# Shaping a nanobody against DNA polymerase III subunit beta

Our site has a histidine at its heart, on a short loop between two helices, with arginines, leucines and a few strands nearby. It belongs to DNA polymerase III subunit beta from Azospirillaceae, and our sequence may be just one domain of that protein. Every structure and outcome we discuss comes from computer prediction, with no binding measured at the bench.

The target: MNPEQAVSKLRAHEAELHRAGVAHLFLVGDSVPAERGGGVELFLDTHDPRFSLIELADIQDRVRAILGRQSDVVTRDSLHPRLRNRIEAEALCVF

The starting nanobody: QVQLQESGGGLVQAGGSLRLSCTTSGLTSTIVLLSWFRQAPGEEREFVGAIQKIRSGTDYADSVKGRFTISRDNAKNTFYLQMNSLKTEDTAVYYCAALGAGSSADDDDNYYWGQGTQVTVSS

This is the structural model for those sequences.
Amino acid sequence: MNPEQAVSKLRAHEAELHRAGVAHLFLVGDSVPAERGGGVELFLDTHDPRFSLIELADIQDRVRAILGRQSDVVTRDSLHPRLRNRIEAEALCVF
Amino acid sequence: QVQLQESGGGLVQAGGSLRLSCTTSGLTSTIVLLSWFRQAPGEEREFVGAIQKIRSGTDYADSVKGRFTISRDNAKNTFYLQMNSLKTEDTAVYYCAALGAGSSADDDDNYYWGQGTQVTVSS
Repeated sequence: MNPEQAVSKLRAHEAELHRAGVAHLFLVGDSVPAERGGGVELFLDTHDPRFSLIELADIQDRVRAILGRQSDVVTRDSLHPRLRNRIEAEALCVF
Repeated sequence: QVQLQESGGGLVQAGGSLRLSCTTSGLTSTIVLLSWFRQAPGEEREFVGAIQKIRSGTDYADSVKGRFTISRDNAKNTFYLQMNSLKTEDTAVYYCAALGAGSSADDDDNYYWGQGTQVTVSS
């Protein structure tokens, strides 16, 4: 799976992911990290101040089902501040 | 709930090496960032370095770059701080701190903290 294919699959489920609490979704890197033994990595924004680990786990399960592979999802503000800008610059906007 | 326990501290001569461990338990799959901090007597707590889940990205304070390395062993739920070329100014209590998913990395109050382990570097 390449990054464009992953984005396409996730966009097809945009309405489902919005209902689960995702405001914006981003794909970190491309297939290279997956080839190095890592799964697909994403970060998201949420507008819900009550967004918690429960919602994040649910979204991660949905992403894993949509892509059919190991996936990790974090919130944008949980990225370390010194690393966040680079990760954002390399990310692909899903929606 | 995440619990952290540091180990591996001790007395070492300047120029020597020491490896600290941070063993994690509880909801360890929720950890998205692990940071090392240190505090010398009478000083404020100082950032040493961090490793995050995404890209296994690492960052270090300028004072330790090139000398300290953070790594992770997922099978053991353990993070390491390898400290090389130690200097007397590295003497401090070292803490690991973990951030769970859904929390901001910008606020120290969002972290789970270990008890700390003493590192003493003698000349």

Numbering runs sequentially along each chain, without an antibody scheme. Replacements are always in the binder, and a residue named like H80, our histidine, is the target's unless marked otherwise. Each variant is built on the running best and compared with it.

## 1. D to R at position 59

We begin in CDR2, where the aspartate rests against R82 and L83 and forms a salt bridge with R82. Predicted affinity falls sharply. The variant has no credible bound structure, so we cannot inspect its contacts, but a positive charge facing R82 probably turns attraction into repulsion.

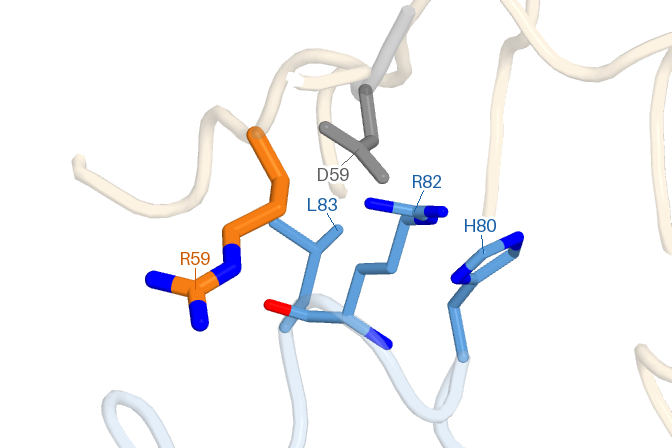
D to R at position 59 near H80, R82 and L83, with the old side chain gray, the new one orange and target residues blue. In every panel, a dashed line is a polar contact in that particular model; only those that persist from model to model count as bonds in the text.

## 2. G to Q at position 102

This CDR3 glycine only grazes L56 and T75. With glutamine, predicted affinity falls. The new side chain does reach S52 and L53, even hydrogen bonding to the L53 backbone. Those gains leave the result unexplained, though a long polar group may be costly to fit here.

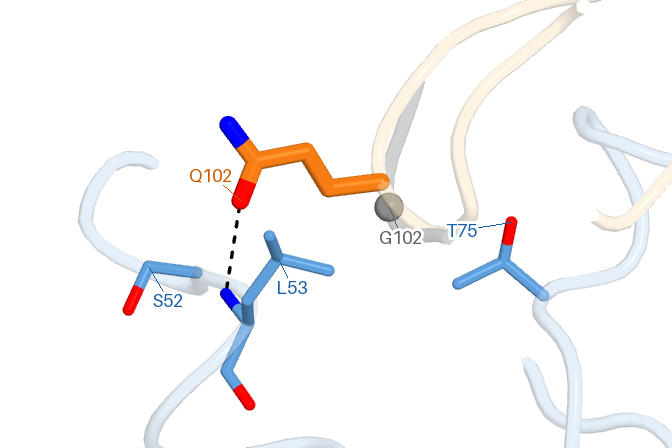
G to Q at position 102, with S52, L53 and T75.

## 3. Q to V at position 52

In CDR2, the glutamine hydrogen bonds to the backbone of H80 and leans on L83. The replacement brings a fall in predicted affinity. Valine still meets L83 but has no polar group to offer the backbone, and that missing bond is the likely cost.

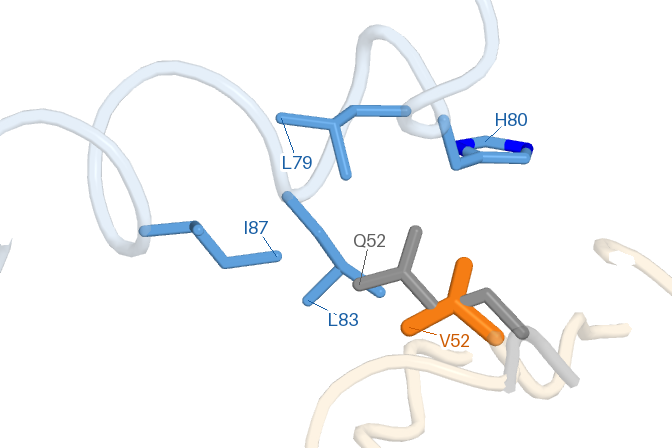
Q to V at position 52, with L79, H80, L83 and I87.

## 4. I to M at position 54

This CDR2 isoleucine nestles among V28, E41, V74 and L79. Predicted affinity falls with methionine. It gives up V74 and extends to L42, F43 and I87, while the binder's R55 loses its salt bridge with E90. The longer chain may be pushing its neighbour out of position.

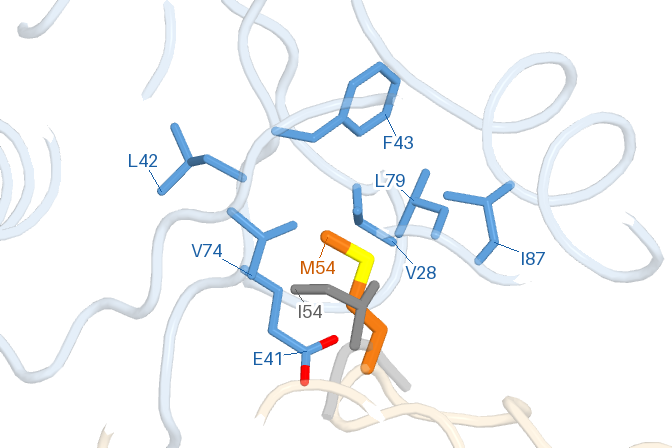
I to M at position 54, with V28, E41, L42, F43, V74, L79 and I87.

## 5. V to N at position 32

Over in CDR1, the valine lies against V74. Predicted affinity rises, and this variant becomes the running best. Asparagine keeps that contact and adds a hydrogen bond to the backbone of S78. Other contacts shift too, but the likely benefit is an amide that satisfies a polar group beside a hydrophobic patch.

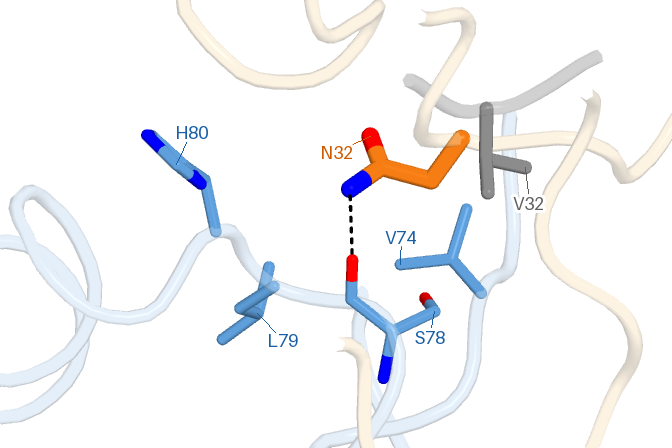
V to N at position 32, with V74, S78, L79 and H80.

## 6. N to T at position 32

Now we replace that asparagine, with its V74 contact and its bond to the S78 backbone. The fall in predicted affinity is steep. Threonine touches S78 but keeps neither interaction. Being polar seems insufficient here, and the amide's reach and geometry probably matter.

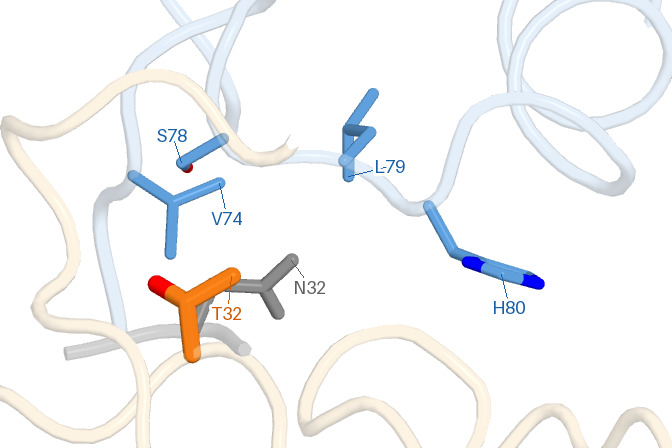
N to T at position 32, with V74, S78, L79 and H80.

## 7. T to D at position 30

In the running best, this CDR1 threonine sits against L56, A57 and Q60. Aspartate makes predicted affinity fall. It merely brushes L53, and the binder's L27 and I31 lose their contacts with that leucine. A charge is probably unwelcome on such a hydrophobic surface.

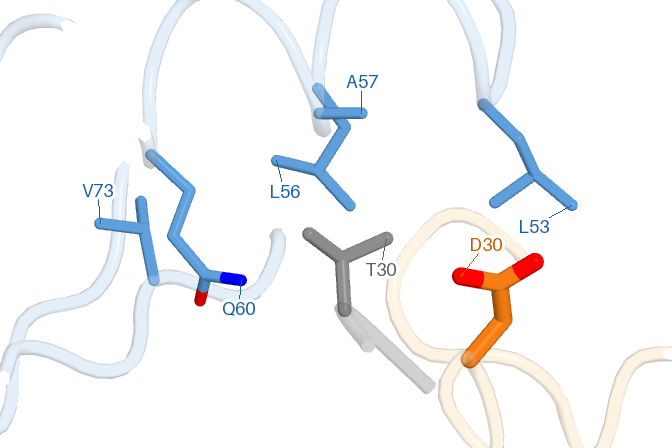
T to D at position 30, with L53, L56, A57, Q60 and V73.

## 8. G to L at position 57

Back in CDR2, a glycine makes only glancing contact with L83. Predicted affinity rises, so we carry the leucine forward alongside the binder's N32. It settles against L83, R86 and I87, apparently covering a largely nonpolar stretch of helix that glycine leaves open.

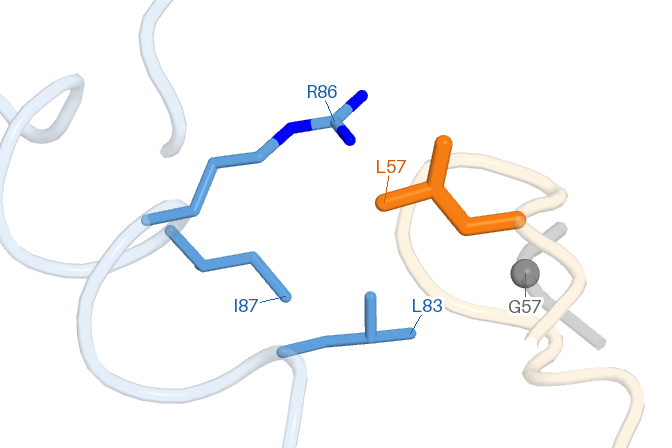
G to L at position 57, with L83, R86 and I87.

## 9. T to S at position 30

The threonine now rests on L53. With serine, predicted affinity holds about level, and the running best stays. Serine touches the same leucine, which suggests that threonine's extra methyl group contributes little.

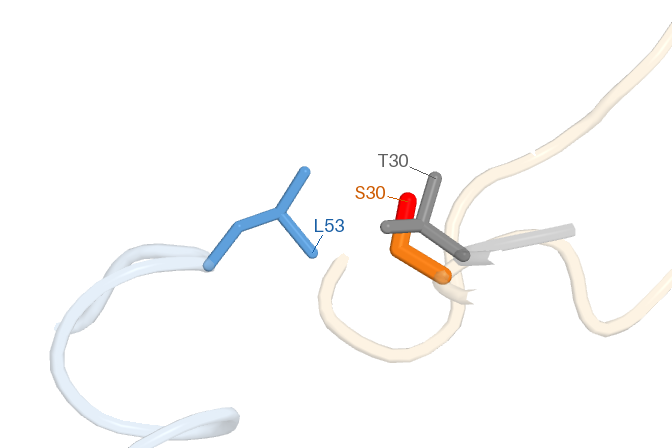
T to S at position 30, with L53.

## 10. R to I at position 55

This CDR2 arginine contacts V28, hydrogen bonds to E41 through its own backbone, and forms a salt bridge with E90. Here predicted affinity falls a long way. Isoleucine preserves the V28 and E41 interactions but cannot pair with E90, and the binder's I54 slips off V74 and L79. The salt bridge may help hold the whole loop in place.

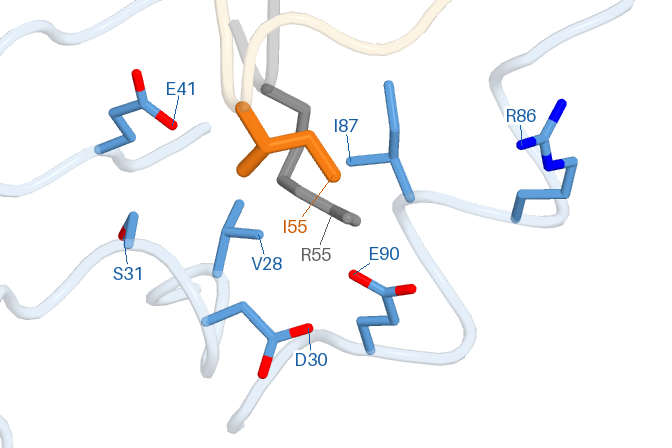
R to I at position 55, with V28, D30, S31, E41, R86, I87 and E90.

## 11. L to Y at position 33

The leucine in CDR1 presses against H80. Tyrosine causes a large fall in predicted affinity. The ring meets both L79 and H80, but the binder's D59 loses H80 and its I54 loses L79. The added bulk probably crowds out those neighbours.

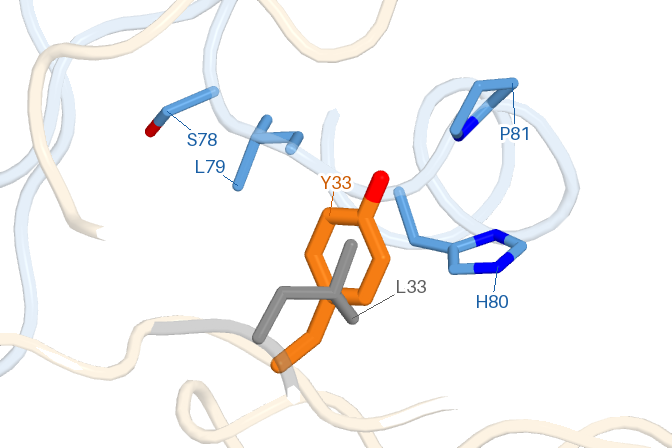
L to Y at position 33, with S78, L79, H80 and P81.

## 12. Q to W at position 52

At this stage the glutamine touches L79 and still bonds to the H80 backbone. Predicted affinity falls heavily, and no trustworthy complex emerges. We can only infer that tryptophan is too large for the space and cannot reproduce the amide's bond.

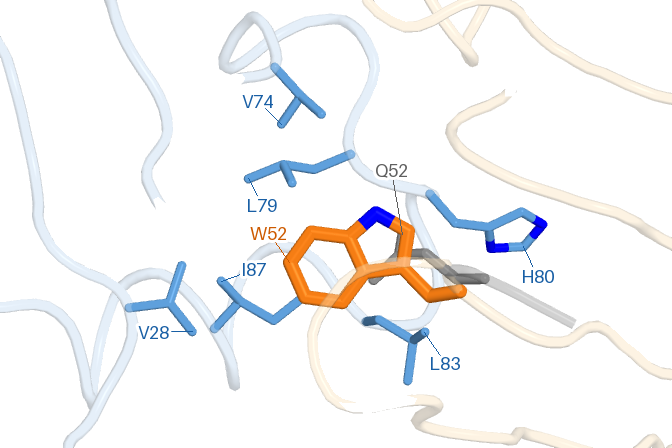
Q to W at position 52, with V28, V74, L79, H80, L83 and I87.

## 13. L to R at position 33

We return to the leucine lying against H80. The result is a severe fall in predicted affinity, with no reliable placement of the binder. Arginine is long and charged, and together with tyrosine it suggests that this spot suits a modest, nonpolar side chain.

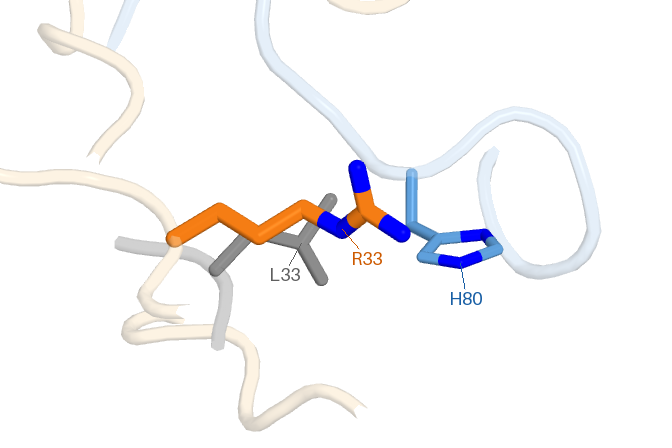
L to R at position 33, with H80.

## 14. N to F at position 32

The asparagine is still touching V74 and bonding to the S78 backbone. With phenylalanine, predicted affinity falls markedly. The ring lies against D72 and V74, the bond to S78 disappears, and the binder's D59 parts from H80. Extra hydrophobic surface seems a poor substitute for a well-placed amide.

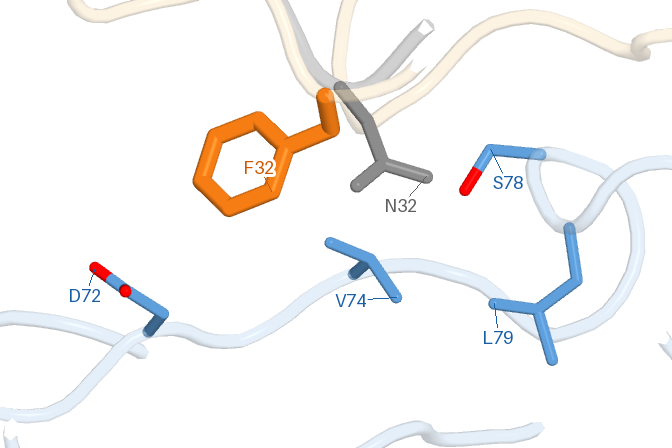
N to F at position 32, with D72, V74, S78 and L79.

## 15. D to W at position 59

The aspartate now contacts H80, R82 and L83, with a hydrogen bond to H80 and a salt bridge to R82. Predicted affinity falls far below that of the running best. Tryptophan touches the same residues but makes neither polar interaction, and the binder's L57 loses R86 and I87. As arginine also suggests, this position probably needs a short, negative side chain.

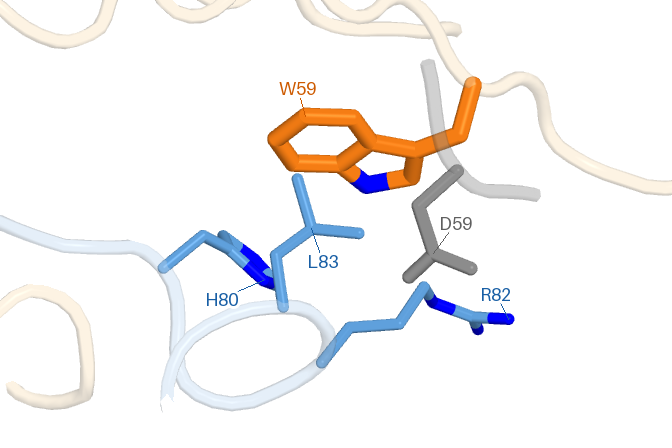
D to W at position 59, with H80, R82 and L83.

## 16. G to A at position 102

The glycine is just within reach of L56, T75 and S78. Alanine gives a rise in predicted affinity and joins the running best. It tucks against S52, L53 and L56, and the binder's N32 gains a further hydrogen bond to S78. A methyl group may fill this space without glutamine's bulk and polarity, and may also steady the loop.

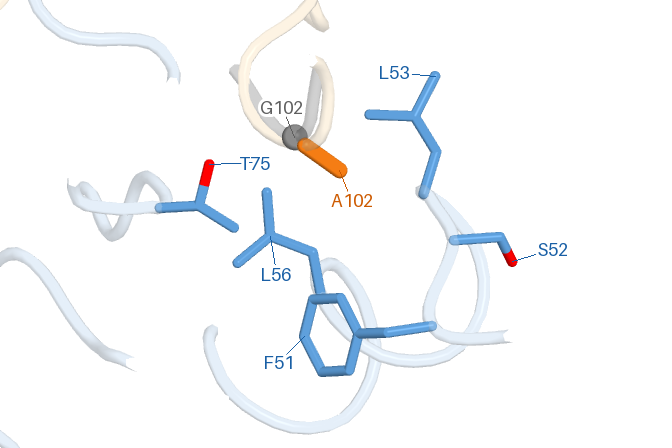
G to A at position 102, with F51, S52, L53, L56 and T75.

## 17. A to P at position 50

At the start of CDR2, the alanine hardly meets H80. Predicted affinity falls. Proline makes fuller contact with H80 and L83, yet the binder's I54 leaves V74 and L79. Its rigid ring may distort the backbone leading into the loop.

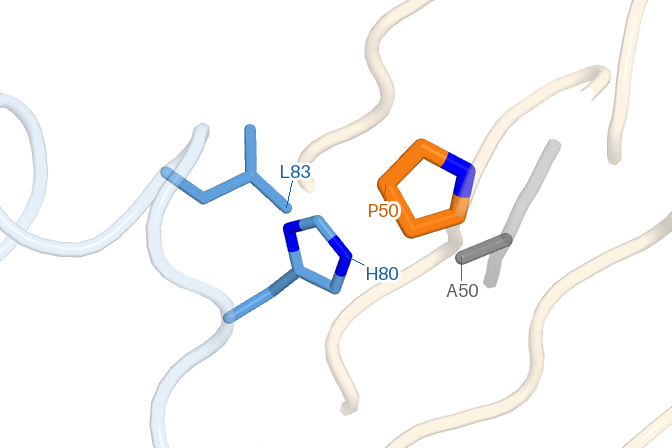
A to P at position 50, with H80 and L83.

## 18. K to M at position 53

This CDR2 lysine forms a salt bridge with D72. With methionine we see predicted affinity fall. The new side chain only skims E41, and the binder's I54 loses L79. Methionine is similar in length but neutral, so the lost charge is the likely cause.

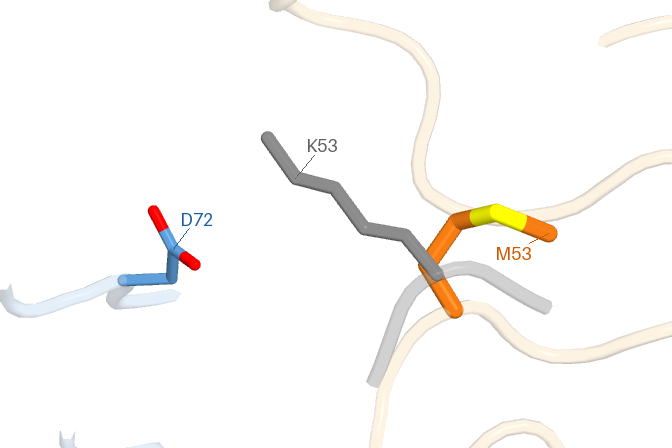
K to M at position 53, with D72.

## 19. Q to V at position 52

This replacement recurs on a changed background, where the glutamine contacts L79 and L83 and bonds to the H80 backbone. Predicted affinity falls again, this time sharply. Valine retains only L83, while the binder's I54 loses L79 and its L57 loses R86. The glutamine may now be supporting more of the surrounding interface.

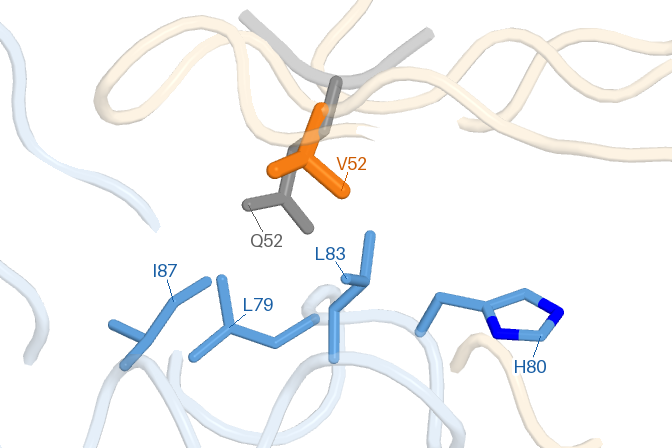
Q to V at position 52, with L79, H80, L83 and I87.

## What this target wants from a binder

The best design overall is variant 16, which combines V to N at position 32, G to L at position 57 and G to A at position 102. Its predicted affinity is far above the starting design's, and its interface is modelled with confidence.

Its sequence: QVQLQESGGGLVQAGGSLRLSCTTSGLTSTINLLSWFRQAPGEEREFVGAIQKIRSLTDYADSVKGRFTISRDNAKNTFYLQMNSLKTEDTAVYYCAALGAASSADDDDNYYWGQGTQVTVSS

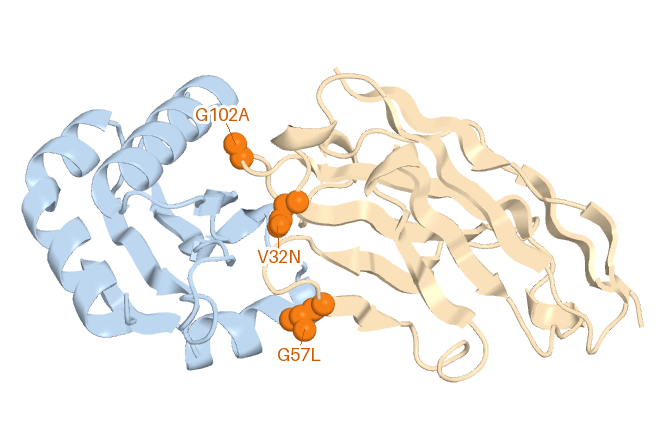
The final complex, with the target pale blue, the binder pale orange and the side chains that differ from the start as orange spheres.

The predictions favor a binder that surrounds the stretch from S78 to L83 with closely fitted side chains. They favor asparagine at position 32 and glutamine at 52 for bonding to the backbone of S78 and H80, with leucine at 33 against the histidine. They also favor complementary charges: aspartate at 59 for R82, lysine at 53 for D72 and arginine at 55 for E90.

Nonpolar contacts do best when sized to the space, with isoleucine at 54 by V28, V74 and L79, leucine at 57 on L83 and I87, and alanine at 102 by L53 and L56. Position 30 accepts either threonine or serine.

The predictions argue against large aromatic rings at 32, 33, 52 and 59, a new charge at 30 or 33, proline at 50, and longer chains at 54 or 102. Above all, they favor keeping the salt bridges and backbone hydrogen bonds over trading them for more contact surface.